The target is the transcobalamin-like C-terminal domain-containing protein of Leptonema illini.

Target sequence: MQPIRIILTGLIALTLLQCGKEPSAPQTSGEVTVEITGKTLTGTIVSGATLLETMDKLKAAGQIQFEASGTGEMTMVDSLNGQKNEGAGDTKRNWLYAHNGKLSPLGIGQLKLNPGDRITWCFVLWQDRESCK

Starting nanobody, numbered sequentially rather than by an antibody scheme: QVQLQESGGGLVQAGGSLRLSCAASGYIFSITSMGWYRQAPGKEREFVAAIDVLGDTYYADSVKGRFTISRDNAKNTVYLQMNSLKPEDTAVYYCAAADFIRNRRPYWGQGTQVTVSS

Here is the predicted structure of the unmutated complex.
């Protein structure tokens, strides 16, 4: 039943098609993956949502626990699923995360996500940080 | 070891301006996010502004359009330009530095007092 409804051609946009549909594909919502020490979770986001917002949703859904200090754009993760950061020093493991395969220099309240993004949380020694992808 | 030293606070009349500076030492400044928080008497410390390692800026709603954060990596310094000051901006202002790669506790400065008189 796919009538070529002229209504859709209300798209008017007929000629606009030839303009390359420069308006981007709709990316107003979608999924991101959040992997924590080998376990993969899926979050639903609106494009541009922060990682903090995503983790808050996962926490509210009972899928993760985490504790943080600071607020908003300066939020720092203190513990994830009951495991606290061990602190400073070469023999201490701490939570780090990678965004699409690269360690992120941004706080979880600063990183904005797009559908299809992948987050990997790792609890590692600093010397092993490059294993967090 | 990171040390943060704020300066530029003081007494100013409402509608006036101040520029706060925070000089950082003992750290690779260009890989840290920098921020400003403030604490008024009897209130919790609240977020004011931040600038991340990519240069993107963030502001609390109460200061948007009046405050501007900037950084000068060559001088290891972050600035907070505060315009159109109101009495409710009166607080101790704290500089903060965060190394989110290492995800450790933030570093805090000692604070500088800003007092806005009616």
């Amino acid at each position: 039943m796919q009538p070529i409804r002229i209504i859709l051609t209300g798209l008017i946009a007929l000629t606009l098609l030839q303009c390359g549909k420069e308006p981007s594909a709709p990316q107003t919502s979608g999924e991101v993956t959040v992997e924590i020490t080998g376990k993969t979770l899926t979050g639903t986001i609106v494009s541009g949502a922060t990682l903090l917002e995503t983790m808050d949703k996962l926490k509210a859904a009972g899928q993760i626990q985490f504790e943080a200090s600071g607020t908003g754009e300066m939020t720092m993760v203190d513990s994830l699923n009951g495991q606290k950061n061990e602190g400073a020093g070469d023999t201490k493991r701490n939570w780090l995360y990678a965004h699409n395969g690269k360690l992120s220099p941004l706080g979880i309240g600063q990183l904005k996500l797009n559908p299809g993004d992948r987050i990997t949380w790792c609890f590692v020694l600093w010397q092993d940080r490059e294993s967090c992808k | 070891q990171v040390q943060l030293q704020e300066s530029g606070g003081g007494l100013v009349q409402a509608g006036g301006s101040l520029r706060l500076s925070c000089a950082a030492s003992g750290y690779i400044f260009s890989i840290t996010s920098m921020g400003w928080y403030r604490q008024a008497p009897g209130k919790e410390r609240e977020f004011v502004a931040a600038i991340d390692v990519l240069g993107d800026t963030y502001y609390a709603d109460s200061v948007k359009g009046r405050f501007t954060i900037s950084r000068d990596n060559a001088k290891n310094t972050v600035y907070l330009q505060m315009n159109s000051l109101k009495p409710e901006d009166t607080a101790v202002y704290y500089c903060a530095a965060a190394d989110f790669i290492r995800n450790r506790r933030p570093y805090w400065g000692q604070g500088t007092q800003v007092t806005v008189s009616s």

All structures and outcomes below are computed predictions, with no experimental confirmation.

## Variant 1: position 58

The mutation p.Tyr58Phe removed the hydroxyl from a CDR2 tyrosine that lay against the target's Glu73 and Gln110. Predicted binding was about level with the starting design, which was kept. Phenylalanine reached the same residues, suggesting that the hydroxyl added little at this stage.

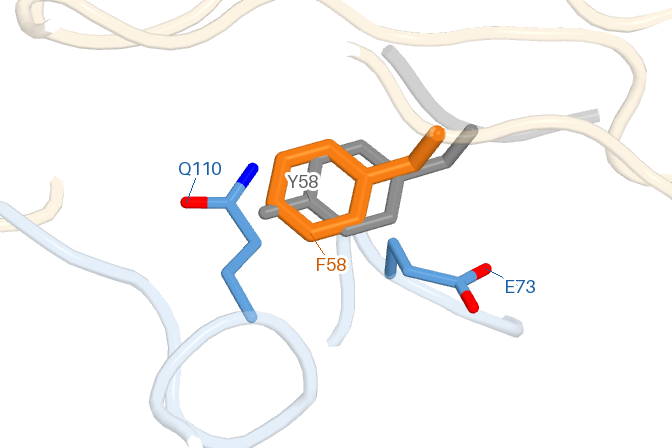
The p.Tyr58Phe site beside target Glu73 and Gln110, with the old side chain in gray, the new one in orange and target residues in blue. The close-ups each come from a single predicted structure, whose polar contacts are dashed; only those that persist from model to model count as bonds in the text.

## Variant 2: positions 33 and 106

In p.Ser33Pro/p.Pro106Asp, the original CDR1 serine hydrogen-bonded to target Gln110, and the CDR3 proline rested on target Met76. After these mutations, the binder showed a large loss in predicted affinity. No reliable pose emerged. Losing the serine hydroxyl or placing a charge beside methionine could each have been responsible.

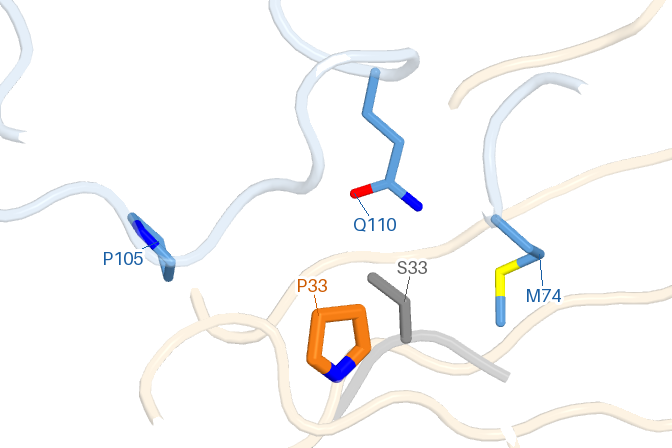
The p.Ser33Pro site with target Met74, Pro105 and Gln110.

## Variant 3: positions 100 and 102

Both mutations in p.Phe100Thr/p.Arg102Lys fell in CDR3. Phe100 contacted the target's Met74, Met76, Leu106, Gly107 and Gln110, while Arg102 lay against its Trp126. In silico, affinity declined sharply relative to the starting design. The binder could not be placed with confidence. Threonine probably covered too little of this largely nonpolar patch, though the lysine may also have contributed.

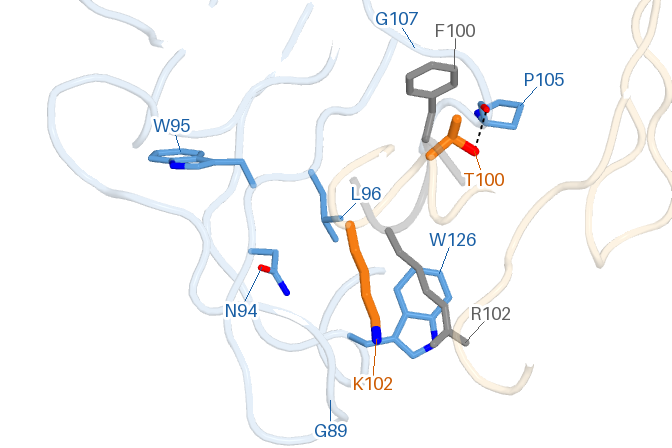
The p.Phe100Thr/p.Arg102Lys sites with target residues including Trp95, Pro105, Gly107 and Trp126.

## Variant 4: positions 33 and 58

The p.Ser33Ile/p.Tyr58Asn variant replaced the serine bonded to target Gln110 and the tyrosine touching target Glu73 and Gln110. The bottom line was much poorer predicted binding. The pose was again uncertain. A hydrogen-bonding group and an aromatic ring were removed together, so neither could be blamed alone.

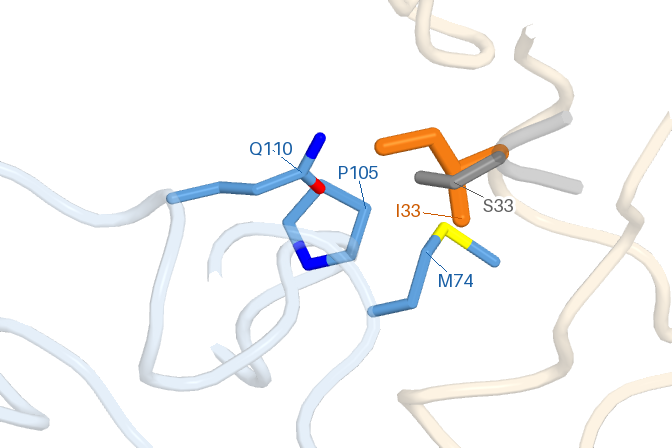
The p.Ser33Ile site with target Met74, Pro105 and Gln110.

## Variant 5: position 101

The mutation p.Ile101Phe enlarged a CDR3 residue that touched the target's Pro105 and Trp126. Modelled binding showed a loss relative to the starting design. The ring added contacts with target Leu103 and Ser104, but binder Asn103 lost its hydrogen bond to the target's Val77 backbone, and binder Arg104 left target Ala88. The extra bulk may have shifted the rest of the loop.

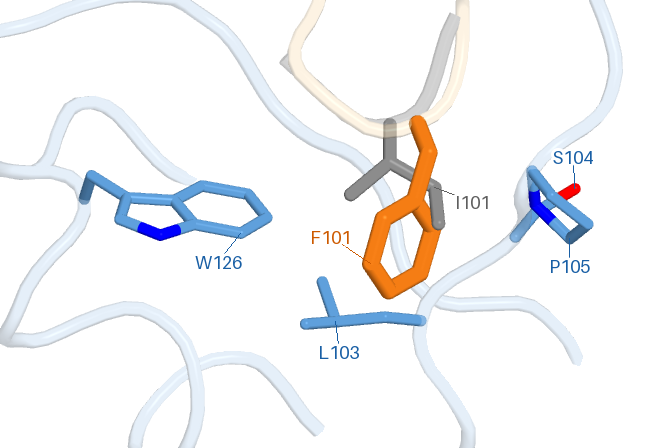
The p.Ile101Phe site with target Leu103, Ser104, Pro105 and Trp126.

## Variant 6: position 35

With p.Gly35Phe, a ring replaced a CDR1 glycine that only grazed target Met74. The binder gained predicted affinity, and this became the best design so far. Phe35 settled against target Glu73 and Met74. Binder Pro106 and Trp108 also reached that methionine as Ala50 lost it, and binder Asn103 gained a hydrogen bond to target Asn85. The ring probably filled a gap beside Met74, whose flexible, sulfur-containing side chain suits aromatic neighbours.

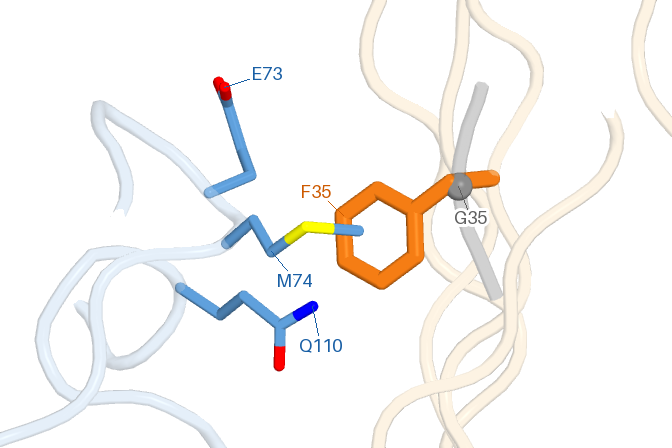
The p.Gly35Phe site with target Glu73, Met74 and Gln110.

## Variant 7: position 104

Made on the Phe35 design, p.Arg104Ile replaced a CDR3 arginine in only slight contact with target Met76 and Ala88. Computed affinity fell far below the best design so far. Isoleucine lay against Ala88, while binder Asn103 lost its hydrogen bond to target Asn85. The arginine's sparse contacts did not explain so large a drop, but a β-branched residue may have altered the loop's shape.

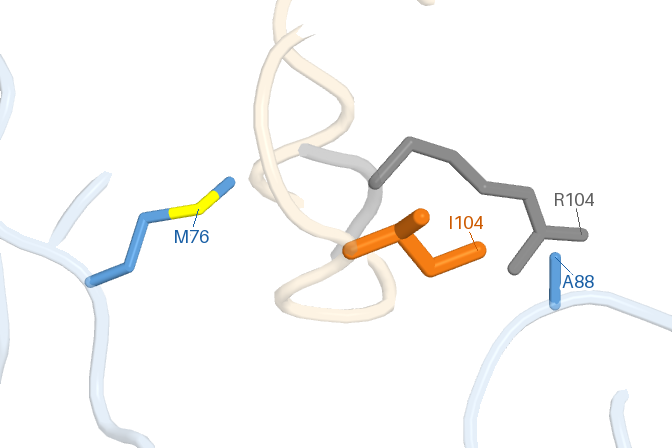
The p.Arg104Ile site with target Met76 and Ala88.

## Variant 8: positions 52 and 106

In p.Asp52Asn/p.Pro106Tyr, the CDR2 aspartate had touched target Leu106, and the CDR3 proline target Met74 and Met76. The bottom line was improved predicted binding, and both mutations were carried forward with Phe35.

Asn52 kept the leucine contact. Tyr106 stayed against both methionines and added hydrogen bonds to the target backbone at Ser69 and Met74. Binder Tyr58 gained a bond to the target's Gln110 backbone and binder Arg104 reached target Asn85 and Asn94, although binder Asn103 lost its bond to Asn85. The tyrosine changed the local contacts more, but the pairing left the credit unresolved.

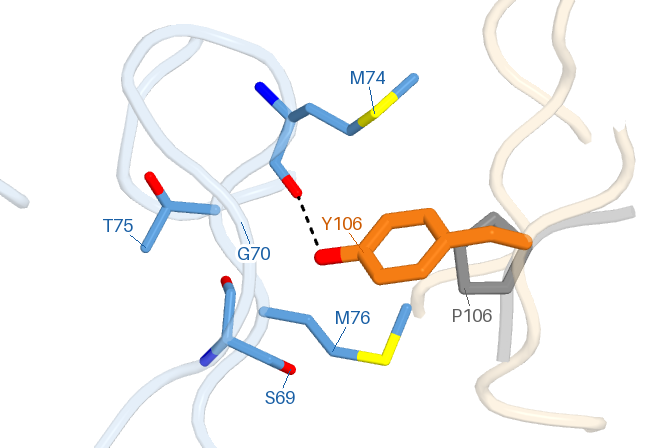
The p.Pro106Tyr site with target Ser69, Gly70, Met74, Thr75 and Met76.

## Variant 9: position 99

The mutation p.Asp99Leu replaced a CDR3 aspartate that merely brushed target Met76. Predicted binding showed a large loss against the best design so far. Leucine made no consistent target contact, and binder Arg104 lost target Asn85 and Asn94. The aspartate may have helped organize CDR3 from within the binder.

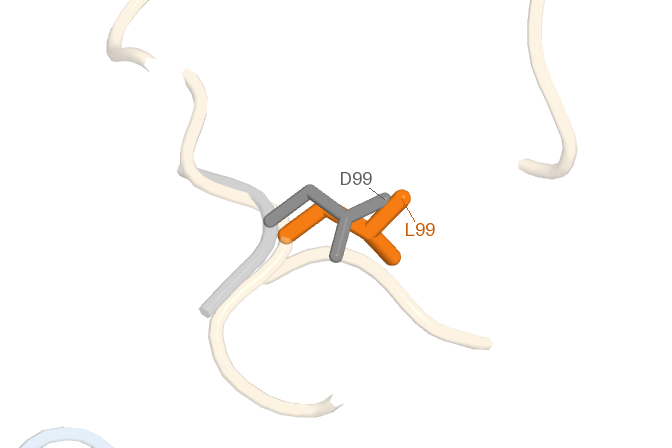
The p.Asp99Leu site, with no target residue close enough to be drawn.

## Variant 10: positions 100 and 104

Before p.Phe100Leu/p.Arg104Thr, Phe100 spanned the target's Met74, Met76, Leu106, Gly107 and Gln110. Arg104 touched target Met76, Asn85 and Asn94 and hydrogen-bonded to the Trp95 backbone. After the mutations, predicted affinity was far lower.

Leu100 retained only Met76 and Gly107, and Thr104 reached only target Gly87. A few contacts appeared elsewhere, but binder Arg102 lost its salt bridge with target Asp90, and binder Tyr58 its bond to the Gln110 backbone. Either smaller side chain could have loosened the loop's fit.

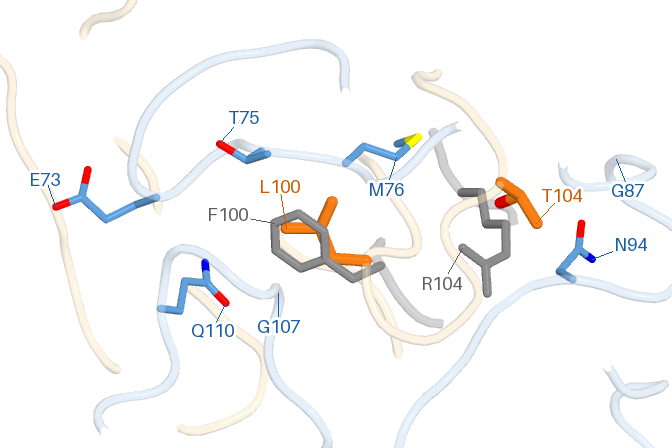
The p.Phe100Leu/p.Arg104Thr sites with target residues including Met76, Gly87, Asn94 and Gly107.

## Variant 11: position 106

The mutation p.Tyr106Trp enlarged the residue that covered target Met74 and Met76 and bonded to the Ser69 and Met74 backbone. In silico, affinity declined steeply relative to the best design so far. Tryptophan kept both methionines and reached target Gln110, but lost the hydrogen bonds. The broader indole may have been too large to sit well here.

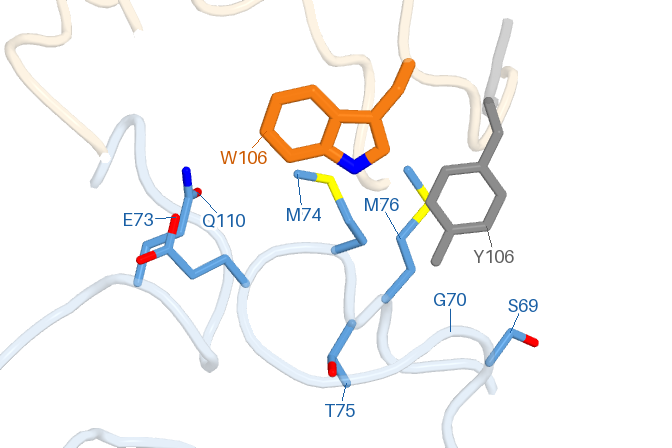
The p.Tyr106Trp site with target residues including Ser69, Met74, Met76 and Gln110.

## Variant 12: position 101

With p.Ile101Leu, an isomer replaced the isoleucine that now touched target Leu96, Pro105 and Trp126. The bottom line was better predicted binding, and Leu101 joined the best design so far. It kept those contacts and added target Leu103. Branching farther from the backbone probably let it fill this hydrophobic patch without the disturbance seen earlier with phenylalanine.

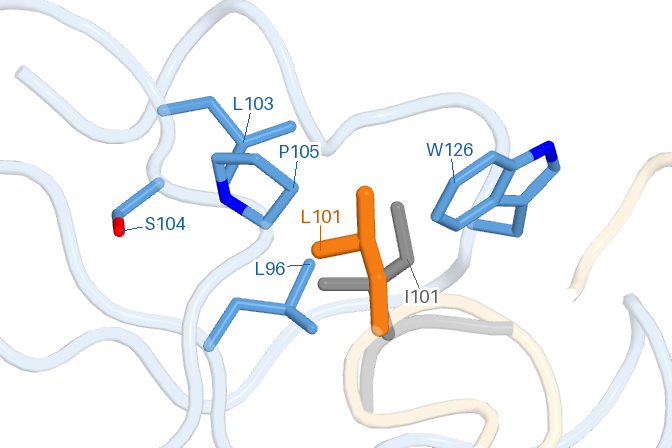
The p.Ile101Leu site with target Leu96, Leu103, Ser104, Pro105 and Trp126.

## Variant 13: position 99

The mutation p.Asp99Phe put a ring in place of the aspartate at the fringe of target Met76. Modelled binding showed a loss relative to the Leu101 design. Phenylalanine was equally peripheral, and binder Tyr106 gained contact with target Ser69. These contacts did not explain the decline, though it was consistent with an internal role for the aspartate.

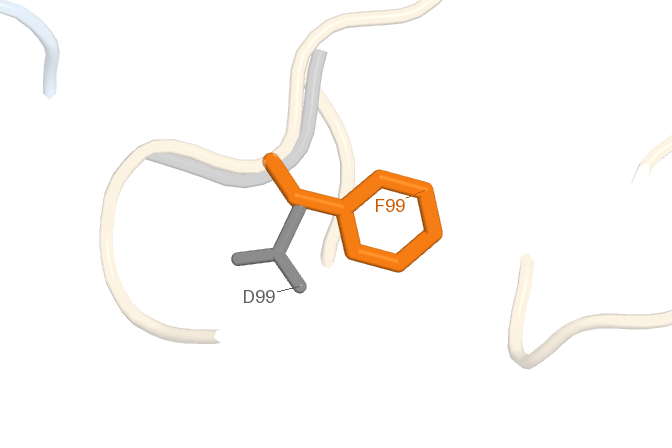
The p.Asp99Phe site, with no target residue near enough to show.

## Variant 14: positions 100 and 106

The p.Phe100Leu/p.Tyr106Ser variant replaced two rings that shared target Met74 and Met76. Phe100 also touched target Leu106 and Gly107, and Tyr106 bonded to the Ser69 and Met74 backbone. Afterwards, the binder showed a large loss in predicted affinity. Leu100 no longer reached target Leu106, and Ser106 kept only a faint contact with Met76. Together they probably left the methionines poorly covered.

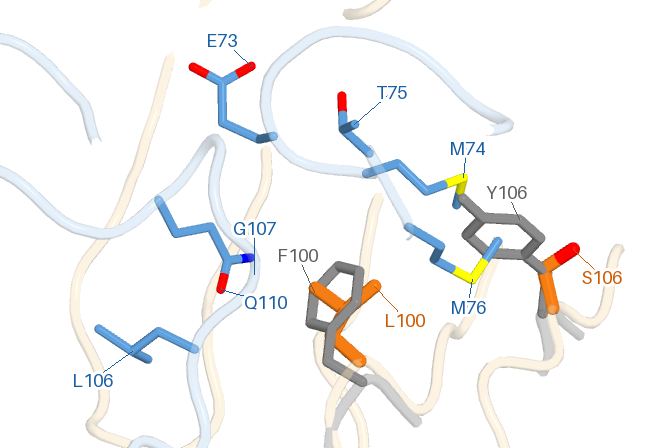
The p.Phe100Leu/p.Tyr106Ser sites with target residues including Met74, Met76, Leu106 and Gly107.

## Variant 15: position 56

The mutation p.Asp56Trp replaced a CDR2 aspartate that scarcely reached target Leu106. In silico, affinity was on par with the best design so far, which was retained. Tryptophan made fuller contact with the leucine, but binder Asn52 and Leu54 already lay against it, so further cover may have added little.

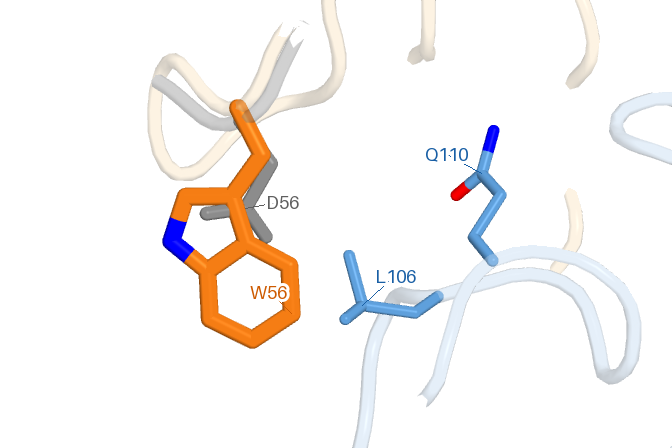
The p.Asp56Trp site with target Leu106 and Gln110.

## Variant 16: position 106

With p.Tyr106Ile, an aliphatic residue replaced the tyrosine that touched target Met74 and Met76 and bonded to the Ser69 and Met74 backbone. The bottom line was essentially unchanged predicted binding, and tyrosine stayed. Isoleucine contacted both methionines without the hydrogen bonds. Those bonds therefore seemed dispensable, pointing to size or shape as the trouble with tryptophan.

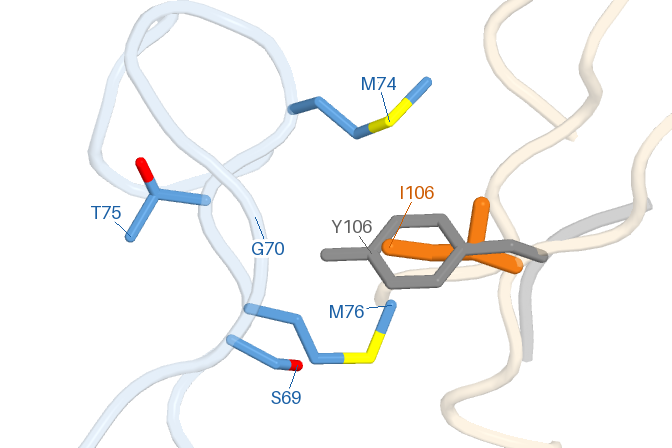
The p.Tyr106Ile site with target Ser69, Gly70, Met74, Thr75 and Met76.

## Variant 17: position 35

The mutation p.Phe35Trp enlarged the ring lying against target Glu73 and Met74. Predicted binding fell far short of the best design so far. The binder adopted a different pose, with Trp35 against target Leu106 and Gln110. The space that accepted phenylalanine was probably too tight for an indole.

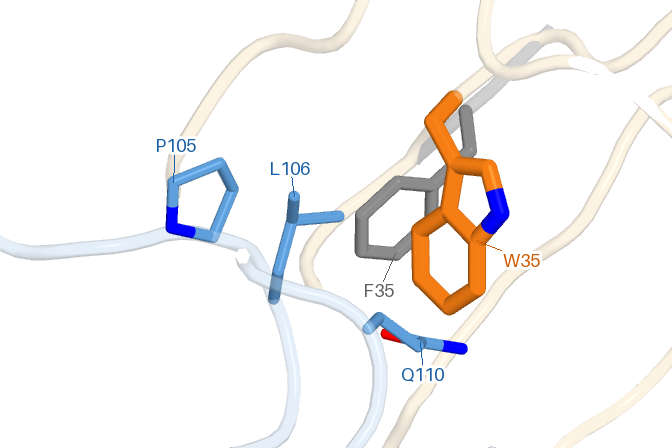
The p.Phe35Trp site with target Pro105, Leu106 and Gln110, with the old binder laid onto the new pose.

## Variant 18: positions 52 and 106

In p.Asn52Asp/p.Tyr106His, the asparagine touching target Leu106 reverted to aspartate. Histidine replaced the tyrosine that covered target Met74 and Met76 and bonded to the Ser69 and Met74 backbone. The binder showed roughly equal predicted affinity, and neither mutation was kept.

Asp52 held the leucine contact. His106 touched Ser69 and both methionines and kept the Met74 backbone bond, while binder Tyr58 lost its bond to the target's Gln110 backbone. Unless the mutations offset each other, this suggested that the earlier paired gain came mainly from replacing Pro106.

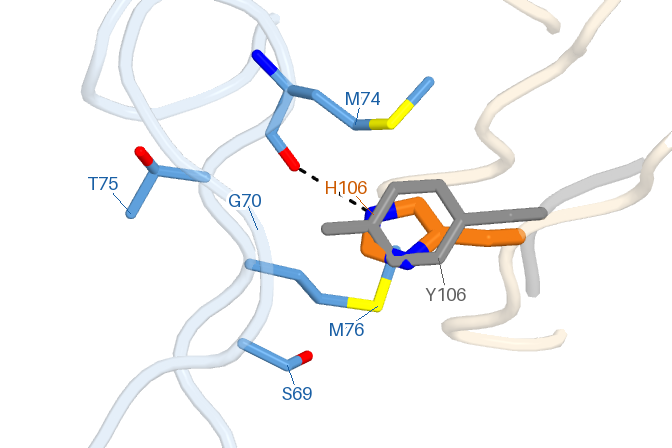
The p.Tyr106His site with target Ser69, Gly70, Met74, Thr75 and Met76.

## The final design

The best design overall was variant 12, carrying p.Gly35Phe/p.Asp52Asn/p.Ile101Leu/p.Pro106Tyr. It was predicted to bind far better than the starting design, with a confidently modelled interface.

Final sequence: QVQLQESGGGLVQAGGSLRLSCAASGYIFSITSMFWYRQAPGKEREFVAAINVLGDTYYADSVKGRFTISRDNAKNTVYLQMNSLKPEDTAVYYCAAADFLRNRRYYWGQGTQVTVSS

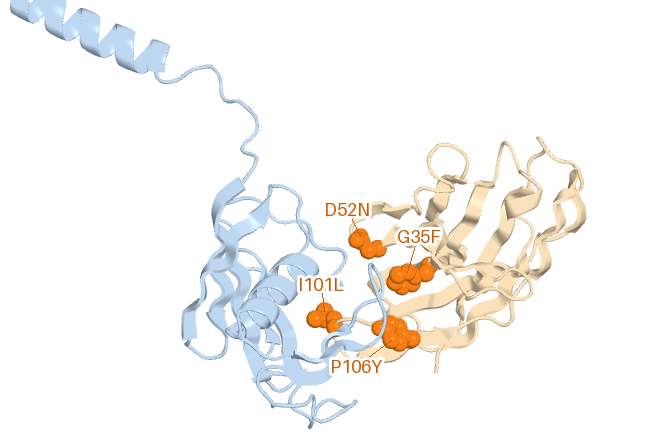
The final complex, with the target in pale blue, the binder in pale orange and side chains that differ from the start as orange spheres.

## What the target wanted

The predictions favored well-fitted cover of the target's Met74 and Met76. Binder Phe35, Tyr37 and Trp108 met Met74, while Phe100 and Tyr106 spanned both. Position 35 did best with phenylalanine. Position 106 accepted tyrosine, isoleucine or, alongside Asp52, histidine. Tryptophan was strongly disfavored at both positions. At the target's Leu96, Leu103, Pro105 and Trp126 patch, binder position 101 favored leucine, while phenylalanine fared worse than isoleucine.

The predictions also favored keeping binder Asp99 and Arg104, where hydrophobic replacements cost more than their contacts suggested. Ser33 bonded to target Gln110, and Arg102 paired with target Asp90. These two and Phe100 were safest left alone, although they were only ever changed in pairs of mutations. CDR2 appeared more tolerant, accepting tryptophan at 56, phenylalanine at 58 and probably either aspartate or asparagine at 52. Across the interface, additional contacts alone did not ensure better predicted binding, and bulk that disturbed CDR3 or the overall pose was best avoided.